The target was Natterin-3 from Entelegynae, and the sequence used may represent a single domain of the protein. The site combined a ridge of hydrophobic and histidine side chains with glycine-containing loops and several charged groups. The binder was an antibody Fv, numbered sequentially along each chain rather than by an antibody scheme. Binding was never measured; all structures and outcomes came from computational prediction.

Target sequence: MAYCGPTSYRPVAEWVQASNGSLPPNAIEVGYDGGDIIYVGRAHHQGDNIPGKFVPSHGSCYVAWGGEEHAYHQYEVLVAPYGVTLEWRFASGSDLPPGAIQGGSTADGEPLFIGRVNHDGAMCSGKVHPSHGVLYVPYGGQECPHDTFEVLVARTINF

Starting design: VH: EVQLVQSGAEVKKPGASVKVSCKASGYTFATFPIHWVRQAPGQGLEWIGGILPAIDKIKYRRKFQGRVTMTADTSTSTVYMELSSLRSEDTAVYYCTRDPRNGSSRGEDYWGQGTLVTVSS VL: DVQVTQSPSSLSASVGDRVTITCRSSQSDELDFLYRLLSWYLHKPGKAPQLLIYGASFRASGVPDRFSGSGSGTDFTLTISSLQPEDFATYYCLQSFDSRWTFGQGTKVEIK

A model of the two together, with the target as the first chain:
Amino acid sequence: MAYCGPTSYRPVAEWVQASNGSLPPNAIEVGYDGGDIIYVGRAHHQGDNIPGKFVPSHGSCYVAWGGEEHAYHQYEVLVAPYGVTLEWRFASGSDLPPGAIQGGSTADGEPLFIGRVNHDGAMCSGKVHPSHGVLYVPYGGQECPHDTFEVLVARTINF
Amino acid sequence: EVQLVQSGAEVKKPGASVKVSCKASGYTFATFPIHWVRQAPGQGLEWIGGILPAIDKIKYRRKFQGRVTMTADTSTSTVYMELSSLRSEDTAVYYCTRDPRNGSSRGEDYWGQGTLVTVSS
Amino acid sequence: DVQVTQSPSSLSASVGDRVTITCRSSQSDELDFLYRLLSWYLHKPGKAPQLLIYGASFRASGVPDRFSGSGSGTDFTLTISSLQPEDFATYYCLQSFDSRWTFGQGTKVEIK
């Protein structure tokens, strides 16, 4: 079961409003695209709330929608304050591991999870779209599907 | 405008194969799944399979596994569905459709006009 | 593994009637979001199917507001509040998941 957001005593992760390349502390790293560190971002587009990639050097969060990559200068960044442990786990299709983080939703309420994949040498993050069974990442002006990828999970640990 | 245009009607004999085409326009073809659905006379709608062209992600209904092949040609924005070893039960109208999820904010769906395939001796 | 069962298989109704069609979609406890991926279609012979409801309860573009959908876990309902002459057709629920589609067997709505 994916987390249902901040109904717990201690939130697993938070979305922080940011703009124009600002990078809040404790932002979740995706990987590298050349010399750029990529972070997990989110932006609203056409009624969808879409996880994507935040690229501080570009001042932009990019999201995939409708076959295209879309850039936003106002966005949210996923942060993990207060000792929260997040990890990337392999997934394929819509077979998601327990604890997968719902990073957004479509306008009609389909949950979108957070994934990453190496796309043409760049580590990109994007939306895992369960009805299609793929991760879509924004890259090179396009919405790029992958059916094997890593999903961001919040580790539920019985201490 | 999004359009899906299918090839024309076919008459086939039992044991033959049929290949139906669906040419898409008006959107980014490669990144949306396309599904094939049929209706035989007196029967309900039947999903045959779907393909996401950019990565050749293909799913078939188990009933058709081994008799159906779907392919996509991204250079012509065309999806093909080939059904082999035809039987009289395969007489149906075959439709292609773009998956309505992703890239629509108002729940629009798009269907081909349908292709009648008649299997008779 | 998703199974979809519709009820009834057919019904007779008059113009102006309230019509209710139900659909049960199987699911694993681990896939609670599957109800968000349920749709309803209308189909008339000689025409392509027409999307009516998606995401269990959202009306598709151009669909009259006499059509409504609702869902509760694995159980879903399509309601036509006041049946019109053009509404005599066969109705299907559809569960989508992982690029697979599963249609219910259909409900034929016939004039009384």

Initially, the heavy chain covered target residues G66, G67, K127, H132, E143 and P145, while the light chain lay over S94, P111, F113, P130 and S131. Both reached the target's acidic D108 and E110. Below, binder residues are identified by chain, and all others belong to the target.

## Round 1

Light-chain L37Y and D98S were introduced into the starting design. The leucine had rested against E110, P130 and S131, and the aspartate had hydrogen-bonded to the backbones of S94, P130 and S131. The result was a large predicted loss. The Fv could not be placed reliably, so any crowding by the larger tyrosine remained conjecture.

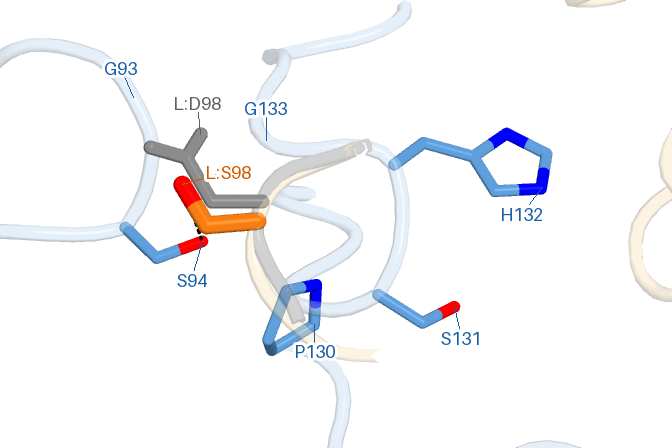
Light-chain D98S near S94, P130 and S131, with the old side chain gray, the new one orange and target residues blue. Dashes in these pictures mark polar contacts in a single prediction; some don't hold up in repeat predictions, and the text doesn't count them.

## Round 2

Heavy-chain P33L replaced a proline lying against H132, and light-chain D98Q lengthened the side chain beside S94. A large predicted loss followed. Glutamine preserved the backbone bonds and added one to G93, but leucine found no stable partner, and heavy-chain R101 lost its bond to H132. Disturbance around that histidine may have contributed.

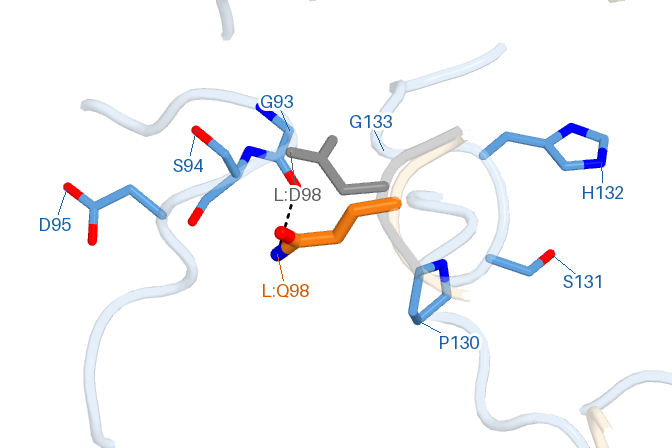
Light-chain D98Q beside target G93, S94, P130 and S131.

## Round 3

Heavy-chain P33Y and G103I were combined with light-chain D32V and F97S. The proline had contacted H132 and the phenylalanine S94; the glycine had grazed W65 and G66, and the aspartate had no regular partner. Together they produced a large predicted loss. Tyrosine bonded to the H132 backbone and isoleucine met W65, but serine left S94 and heavy-chain D99 lost its hydrogen bond to H132. The added contacts apparently could not replace those surrendered.

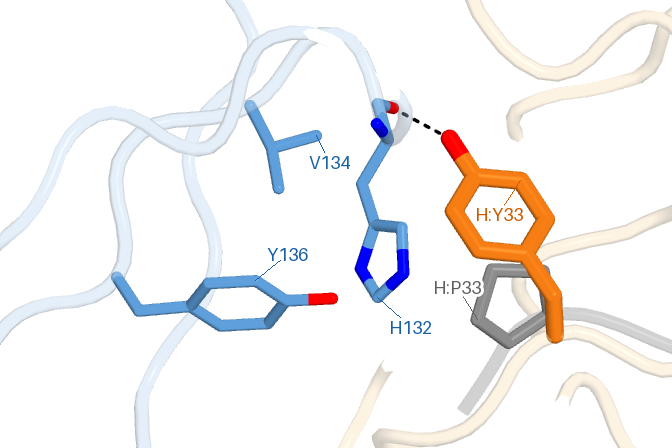
Heavy-chain P33Y with target H132, V134 and Y136.

## Round 4

The starting design next received heavy-chain N102D and light-chain S99M. The asparagine had touched H129 and hydrogen-bonded to G66, K127 and E143; the serine had bonded to the S131 and H132 backbones. This pair gave a predicted gain and became the best design so far. Aspartate only brushed W65 and G66, and methionine kept just the S131 bond, so the contacts did not explain the improvement.

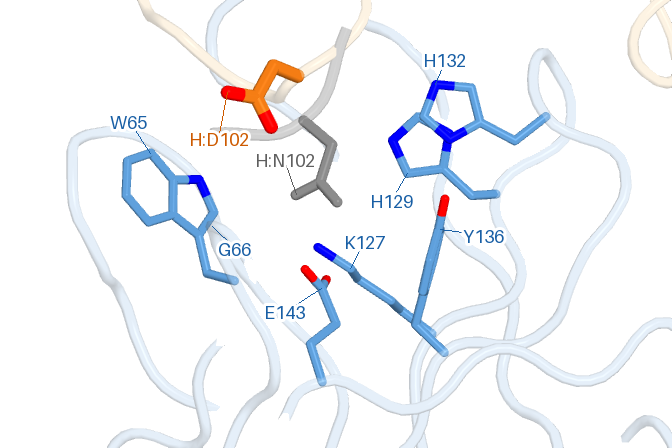
Heavy-chain N102D among target G66, K127, H129 and E143.

## Round 5

Heavy-chain D102Y altered the aspartate near W65 and G66, while light-chain R36V and L37N replaced residues contacting G109 and P111, and E110, P130 and S131, respectively. The predicted loss was large. Tyrosine fitted against K127, H129, H132 and Y136 and bonded to G66 and E143, but both light-chain positions largely disengaged. Lost packing or removal of the negative charge could have been responsible.

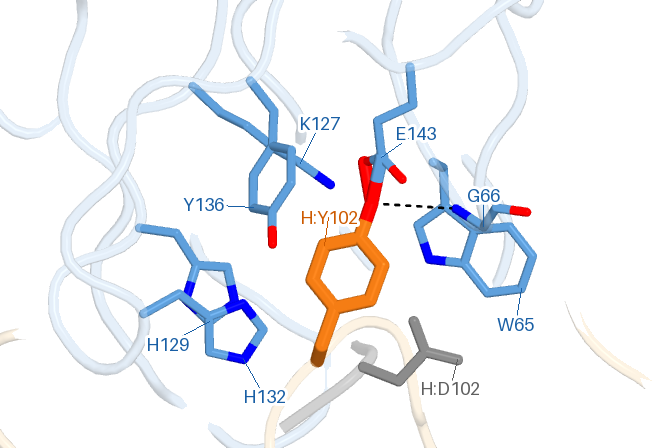
Heavy-chain D102Y with target K127, H129, Y136 and E143.

## Round 6

Heavy-chain R101G and D102E accompanied light-chain F33W and D98N. The arginine had formed salt bridges with D108 and E110, and its neighbor had grazed W65 and G66. The phenylalanine had covered P111, F113 and P130, and the light-chain aspartate had bonded to S94 and P130. The prediction was essentially unchanged, and the mutations were not kept. Glutamate paired with K127, tryptophan covered the same patch and asparagine stayed against S94. The new salt bridge and added packing by heavy-chain T31 may have offset losing the arginine.

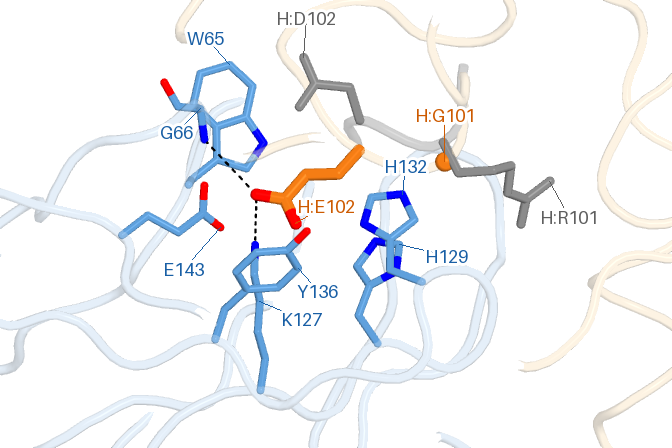
Heavy-chain D102E and R101G near target K127, H129, H132 and E143.

## Round 7

Heavy-chain T31S, P33I and S105P changed residues that had, respectively, bonded to Y136, contacted H132 and skimmed A107. A predicted gain resulted, and all three were carried forward. The new serine made only glancing contacts, but isoleucine held H132, proline reached W65, and heavy-chain D102 bonded to the G66 backbone. Proline may have helped by stiffening CDR-H3 against the tryptophan ring, although its effect was not isolated.

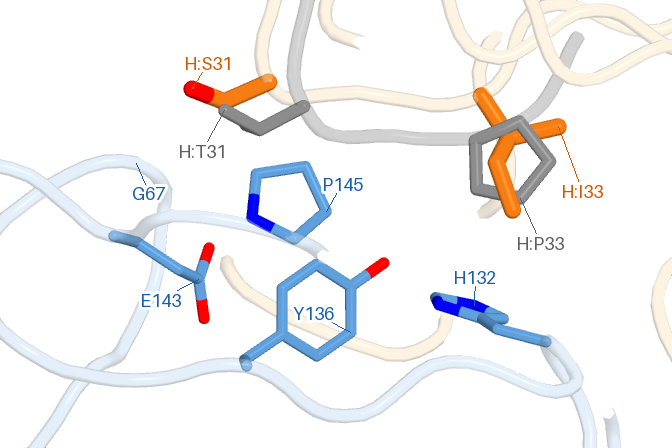
Heavy-chain T31S and P33I beside target G67, H132 and Y136.

## Round 8

Heavy-chain I33S, I55Y and R101Y were made with light-chain F33L. The original residues had engaged, in order, H132, the P145–D147 stretch, the D108/E110 pair and the patch around F113. Against the new best design so far, this was a large predicted loss. No dependable binding arrangement emerged, perhaps because several separate footholds were altered at once.

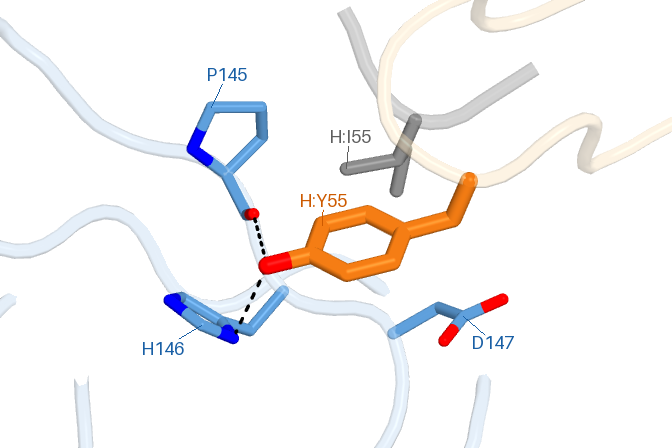
Heavy-chain I55Y with target P145, H146 and D147.

## Round 9

Heavy-chain S31G and D102G and light-chain F97G each removed a side chain. The serine had grazed G67, Y136 and E143, the aspartate had bonded to G66 and paired with K127, and the phenylalanine had contacted S94 and P130. The design suffered a large predicted loss. The glycines scarcely reached the target, and heavy-chain R101 lost its D108 salt bridge, suggesting costs from both missing contacts and looser loops.

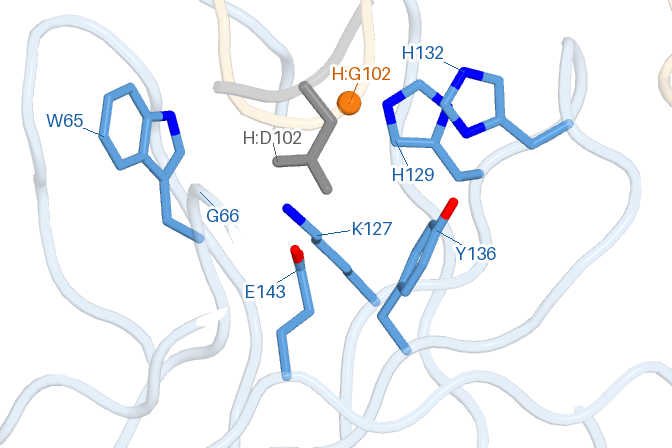
Heavy-chain D102G near target G66, K127 and H129.

## Round 10

Light-chain F33W enlarged the ring over P111, F113 and P130, and light-chain Y35E replaced a tyrosine without a consistent contact. There was no appreciable predicted change, and neither was retained. Tryptophan occupied the same patch and glutamate stayed unengaged, suggesting that either aromatic ring suited this hydrophobic surface.

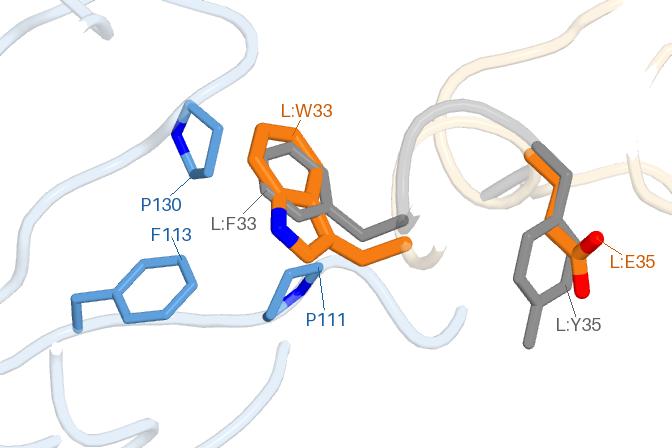
Light-chain F33W and Y35E with target P111, F113 and P130.

## Round 11

Heavy-chain I55K was tested with light-chain R36N and F97Y. The isoleucine had lain along P145–D147, the arginine against G109, and the phenylalanine against S94 and P130. These mutations brought a large predicted loss. The complex was too uncertain to assign contacts, though the surface around P145 may have preferred a compact hydrophobic partner.

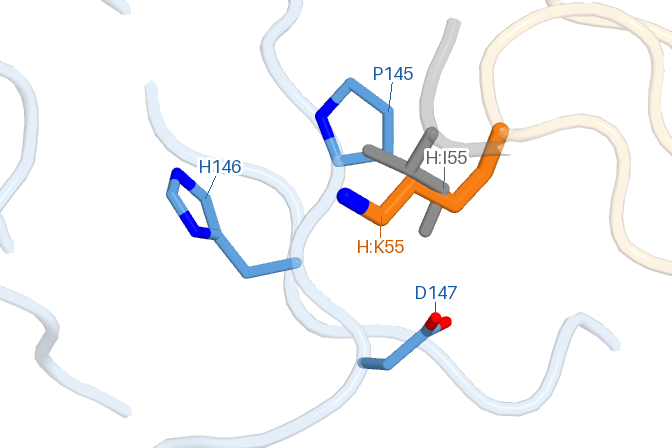
Heavy-chain I55K beside target P145, H146 and D147.

## Round 12

Heavy-chain F32I was joined by light-chain D32E, F33W and Y54H. The heavy-chain phenylalanine had touched G66, the light-chain one the F113 patch, and the framework tyrosine D108; the aspartate had no lasting contact. The combination yielded a predicted gain and became the best design so far. Isoleucine and tryptophan kept the existing packing, glutamate remained free, and histidine added a hydrogen bond to D108. Heavy-chain T28 also bonded to E68, and heavy-chain S31 to the E143 backbone. Since tryptophan and the E143 bond had both appeared without benefit in round 10, the D108 and E68 bonds were likelier contributors.

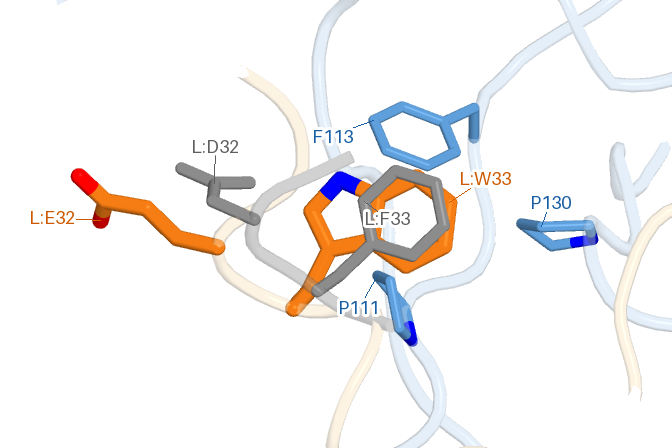
Light-chain F33W and D32E near target P111, F113 and P130.

## Round 13

Heavy-chain D102K reversed the charge facing K127, and heavy-chain G103Y replaced a glycine skimming W65 and G66. A large predicted loss ensued. Lysine lay against H129 and H132, tyrosine met G66, and the recent bonds to E68 and E143 disappeared. Exchanging a salt bridge for a like charge near K127 was a plausible cause, as was added bulk in the loop.

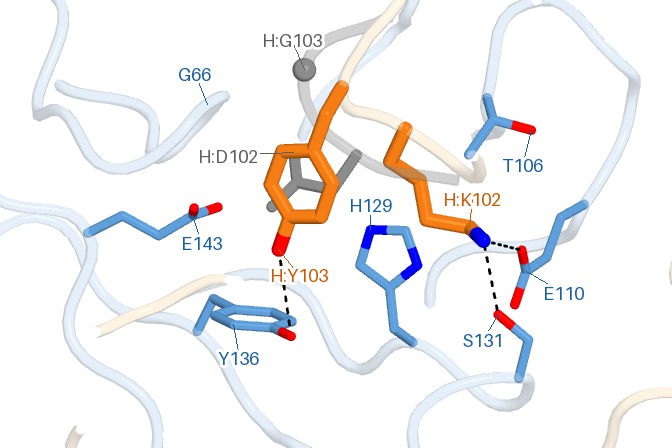
Heavy-chain D102K and G103Y with target G66, H129 and E143.

## Round 14

Heavy-chain S31I and L52K were paired with light-chain W33P and G55P. The serine had bonded to E143, the leucine had contacted V134 and P145, the tryptophan had covered the F113 patch, and the glycine backbone had bonded to D108. The outcome was a large predicted loss. Isoleucine shifted to G66, and lysine lay against Y136 and P145. Light-chain P33 left the patch, while light-chain P55, lacking a backbone NH, touched D108 without bonding. Either proline could have been costly.

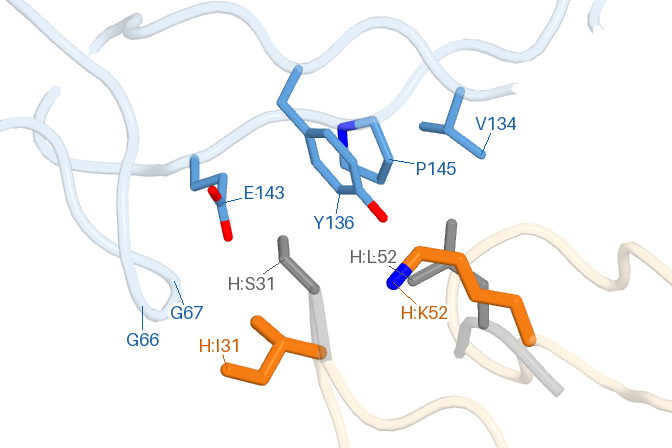
Heavy-chain S31I and L52K among target G66, V134, E143 and P145.

## Round 15

Heavy-chain I32Y and light-chain L37M and G55S changed an isoleucine on G66, a leucine on E110 and S131, and the glycine bonded to D108. They led to a large predicted loss. Tyrosine and serine formed new hydrogen bonds to G66 and D108, respectively, but methionine gave up S131 and heavy-chain T28 released E68. Accommodating the new side chains may have shifted the wider interface.

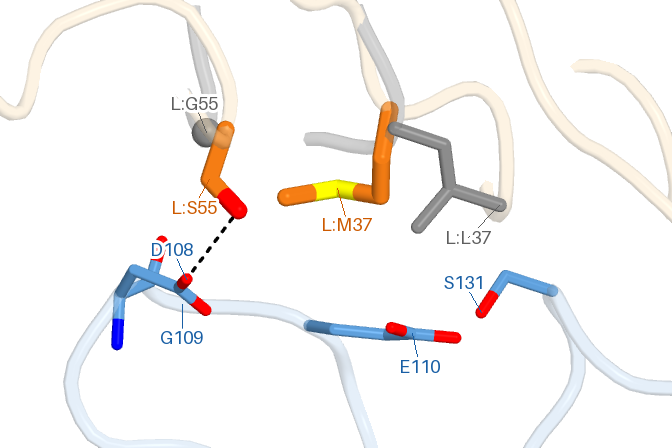
Light-chain L37M and G55S beside target D108, E110 and S131.

## Round 16

The mutations were heavy-chain S31R, R101V, D102I and P105M. The serine had engaged E143, the arginine D108 and E110, the aspartate G66 and K127, and the proline Q46 and W65. This set registered a predicted loss. The new arginine bonded to Q142, valine met H132, isoleucine touched G66 and methionine only grazed D108. These contacts probably failed to compensate for the missing salt bridges and W65 packing.

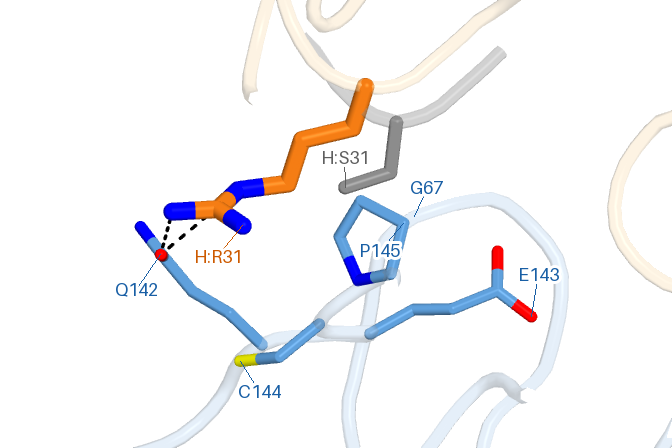
Heavy-chain S31R near target G67, Q142 and E143.

## Round 17

Heavy-chain R101T and D102V replaced the charged partners of D108, E110 and K127, while light-chain D98Y replaced the aspartate bonded to S94, P130 and S131. The predicted loss was large. Threonine and valine both contacted H132, and tyrosine spread from G93 to G133 but kept only the P130 bond. Extra packing appeared to be a poor substitute for the polar interactions.

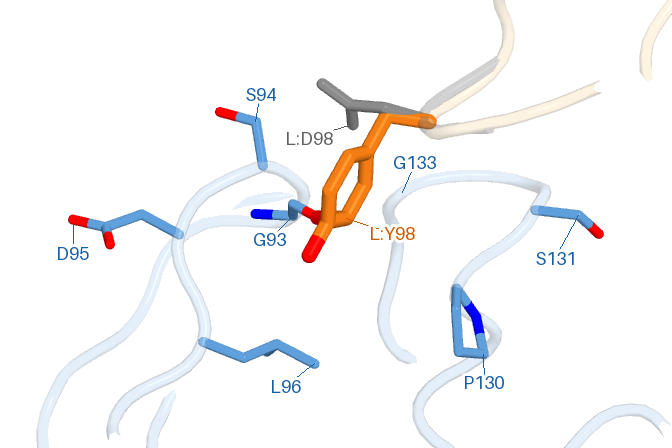
Light-chain D98Y with target G93, S94, P130 and G133.

## Final design and target preferences

The overall best design came from round 12 and represented a large predicted gain over the start, with a confidently modelled interface. It carried heavy-chain T31S, F32I, P33I, N102D and S105P, and light-chain D32E, F33W, Y54H and S99M.

Final design: VH: EVQLVQSGAEVKKPGASVKVSCKASGYTFASIIIHWVRQAPGQGLEWIGGILPAIDKIKYRRKFQGRVTMTADTSTSTVYMELSSLRSEDTAVYYCTRDPRDGSPRGEDYWGQGTLVTVSS VL: DVQVTQSPSSLSASVGDRVTITCRSSQSDELEWLYRLLSWYLHKPGKAPQLLIHGASFRASGVPDRFSGSGSGTDFTLTISSLQPEDFATYYCLQSFDMRWTFGQGTKVEIK

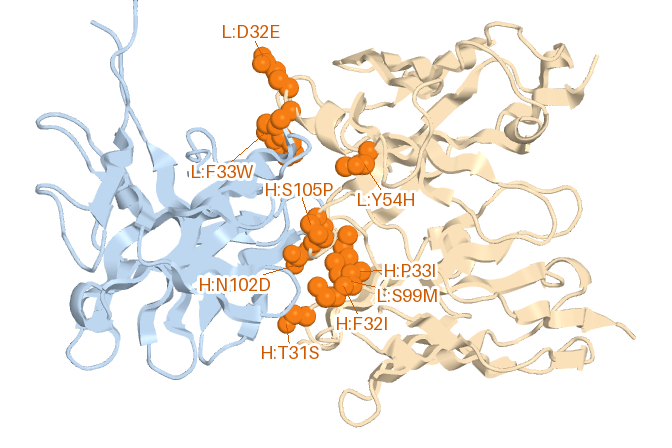
The final complex, with the target pale blue, the binder pale orange and side chains differing from the start as orange spheres.

Because mutations always came in groups, individual preferences were inferred. On the heavy chain, the predictions favored an acidic residue at 102 facing target K127, isoleucine at 33 and aspartate at 99 against target H132, and proline at 105 against target W65. Aliphatic side chains at 52 and 55 suited the surface around target P145, and small hydroxyl residues at 28 and 31 reached target E68 and E143. Heavy-chain R101 complemented D108 and E110, although one combination tolerated its removal.

On the light chain, the predictions favored phenylalanine or tryptophan at 33 over the target's F113 patch, leucine at 37 against target E110 and S131, and histidine at 54 beside target D108. Phenylalanine at 97 and aspartate, or possibly asparagine, at 98 suited target S94. The predictions argued against bulk at heavy-chain G103 or light-chain G55, a basic or hydrophobic residue at heavy-chain 102, and new contacts gained at the expense of established ones.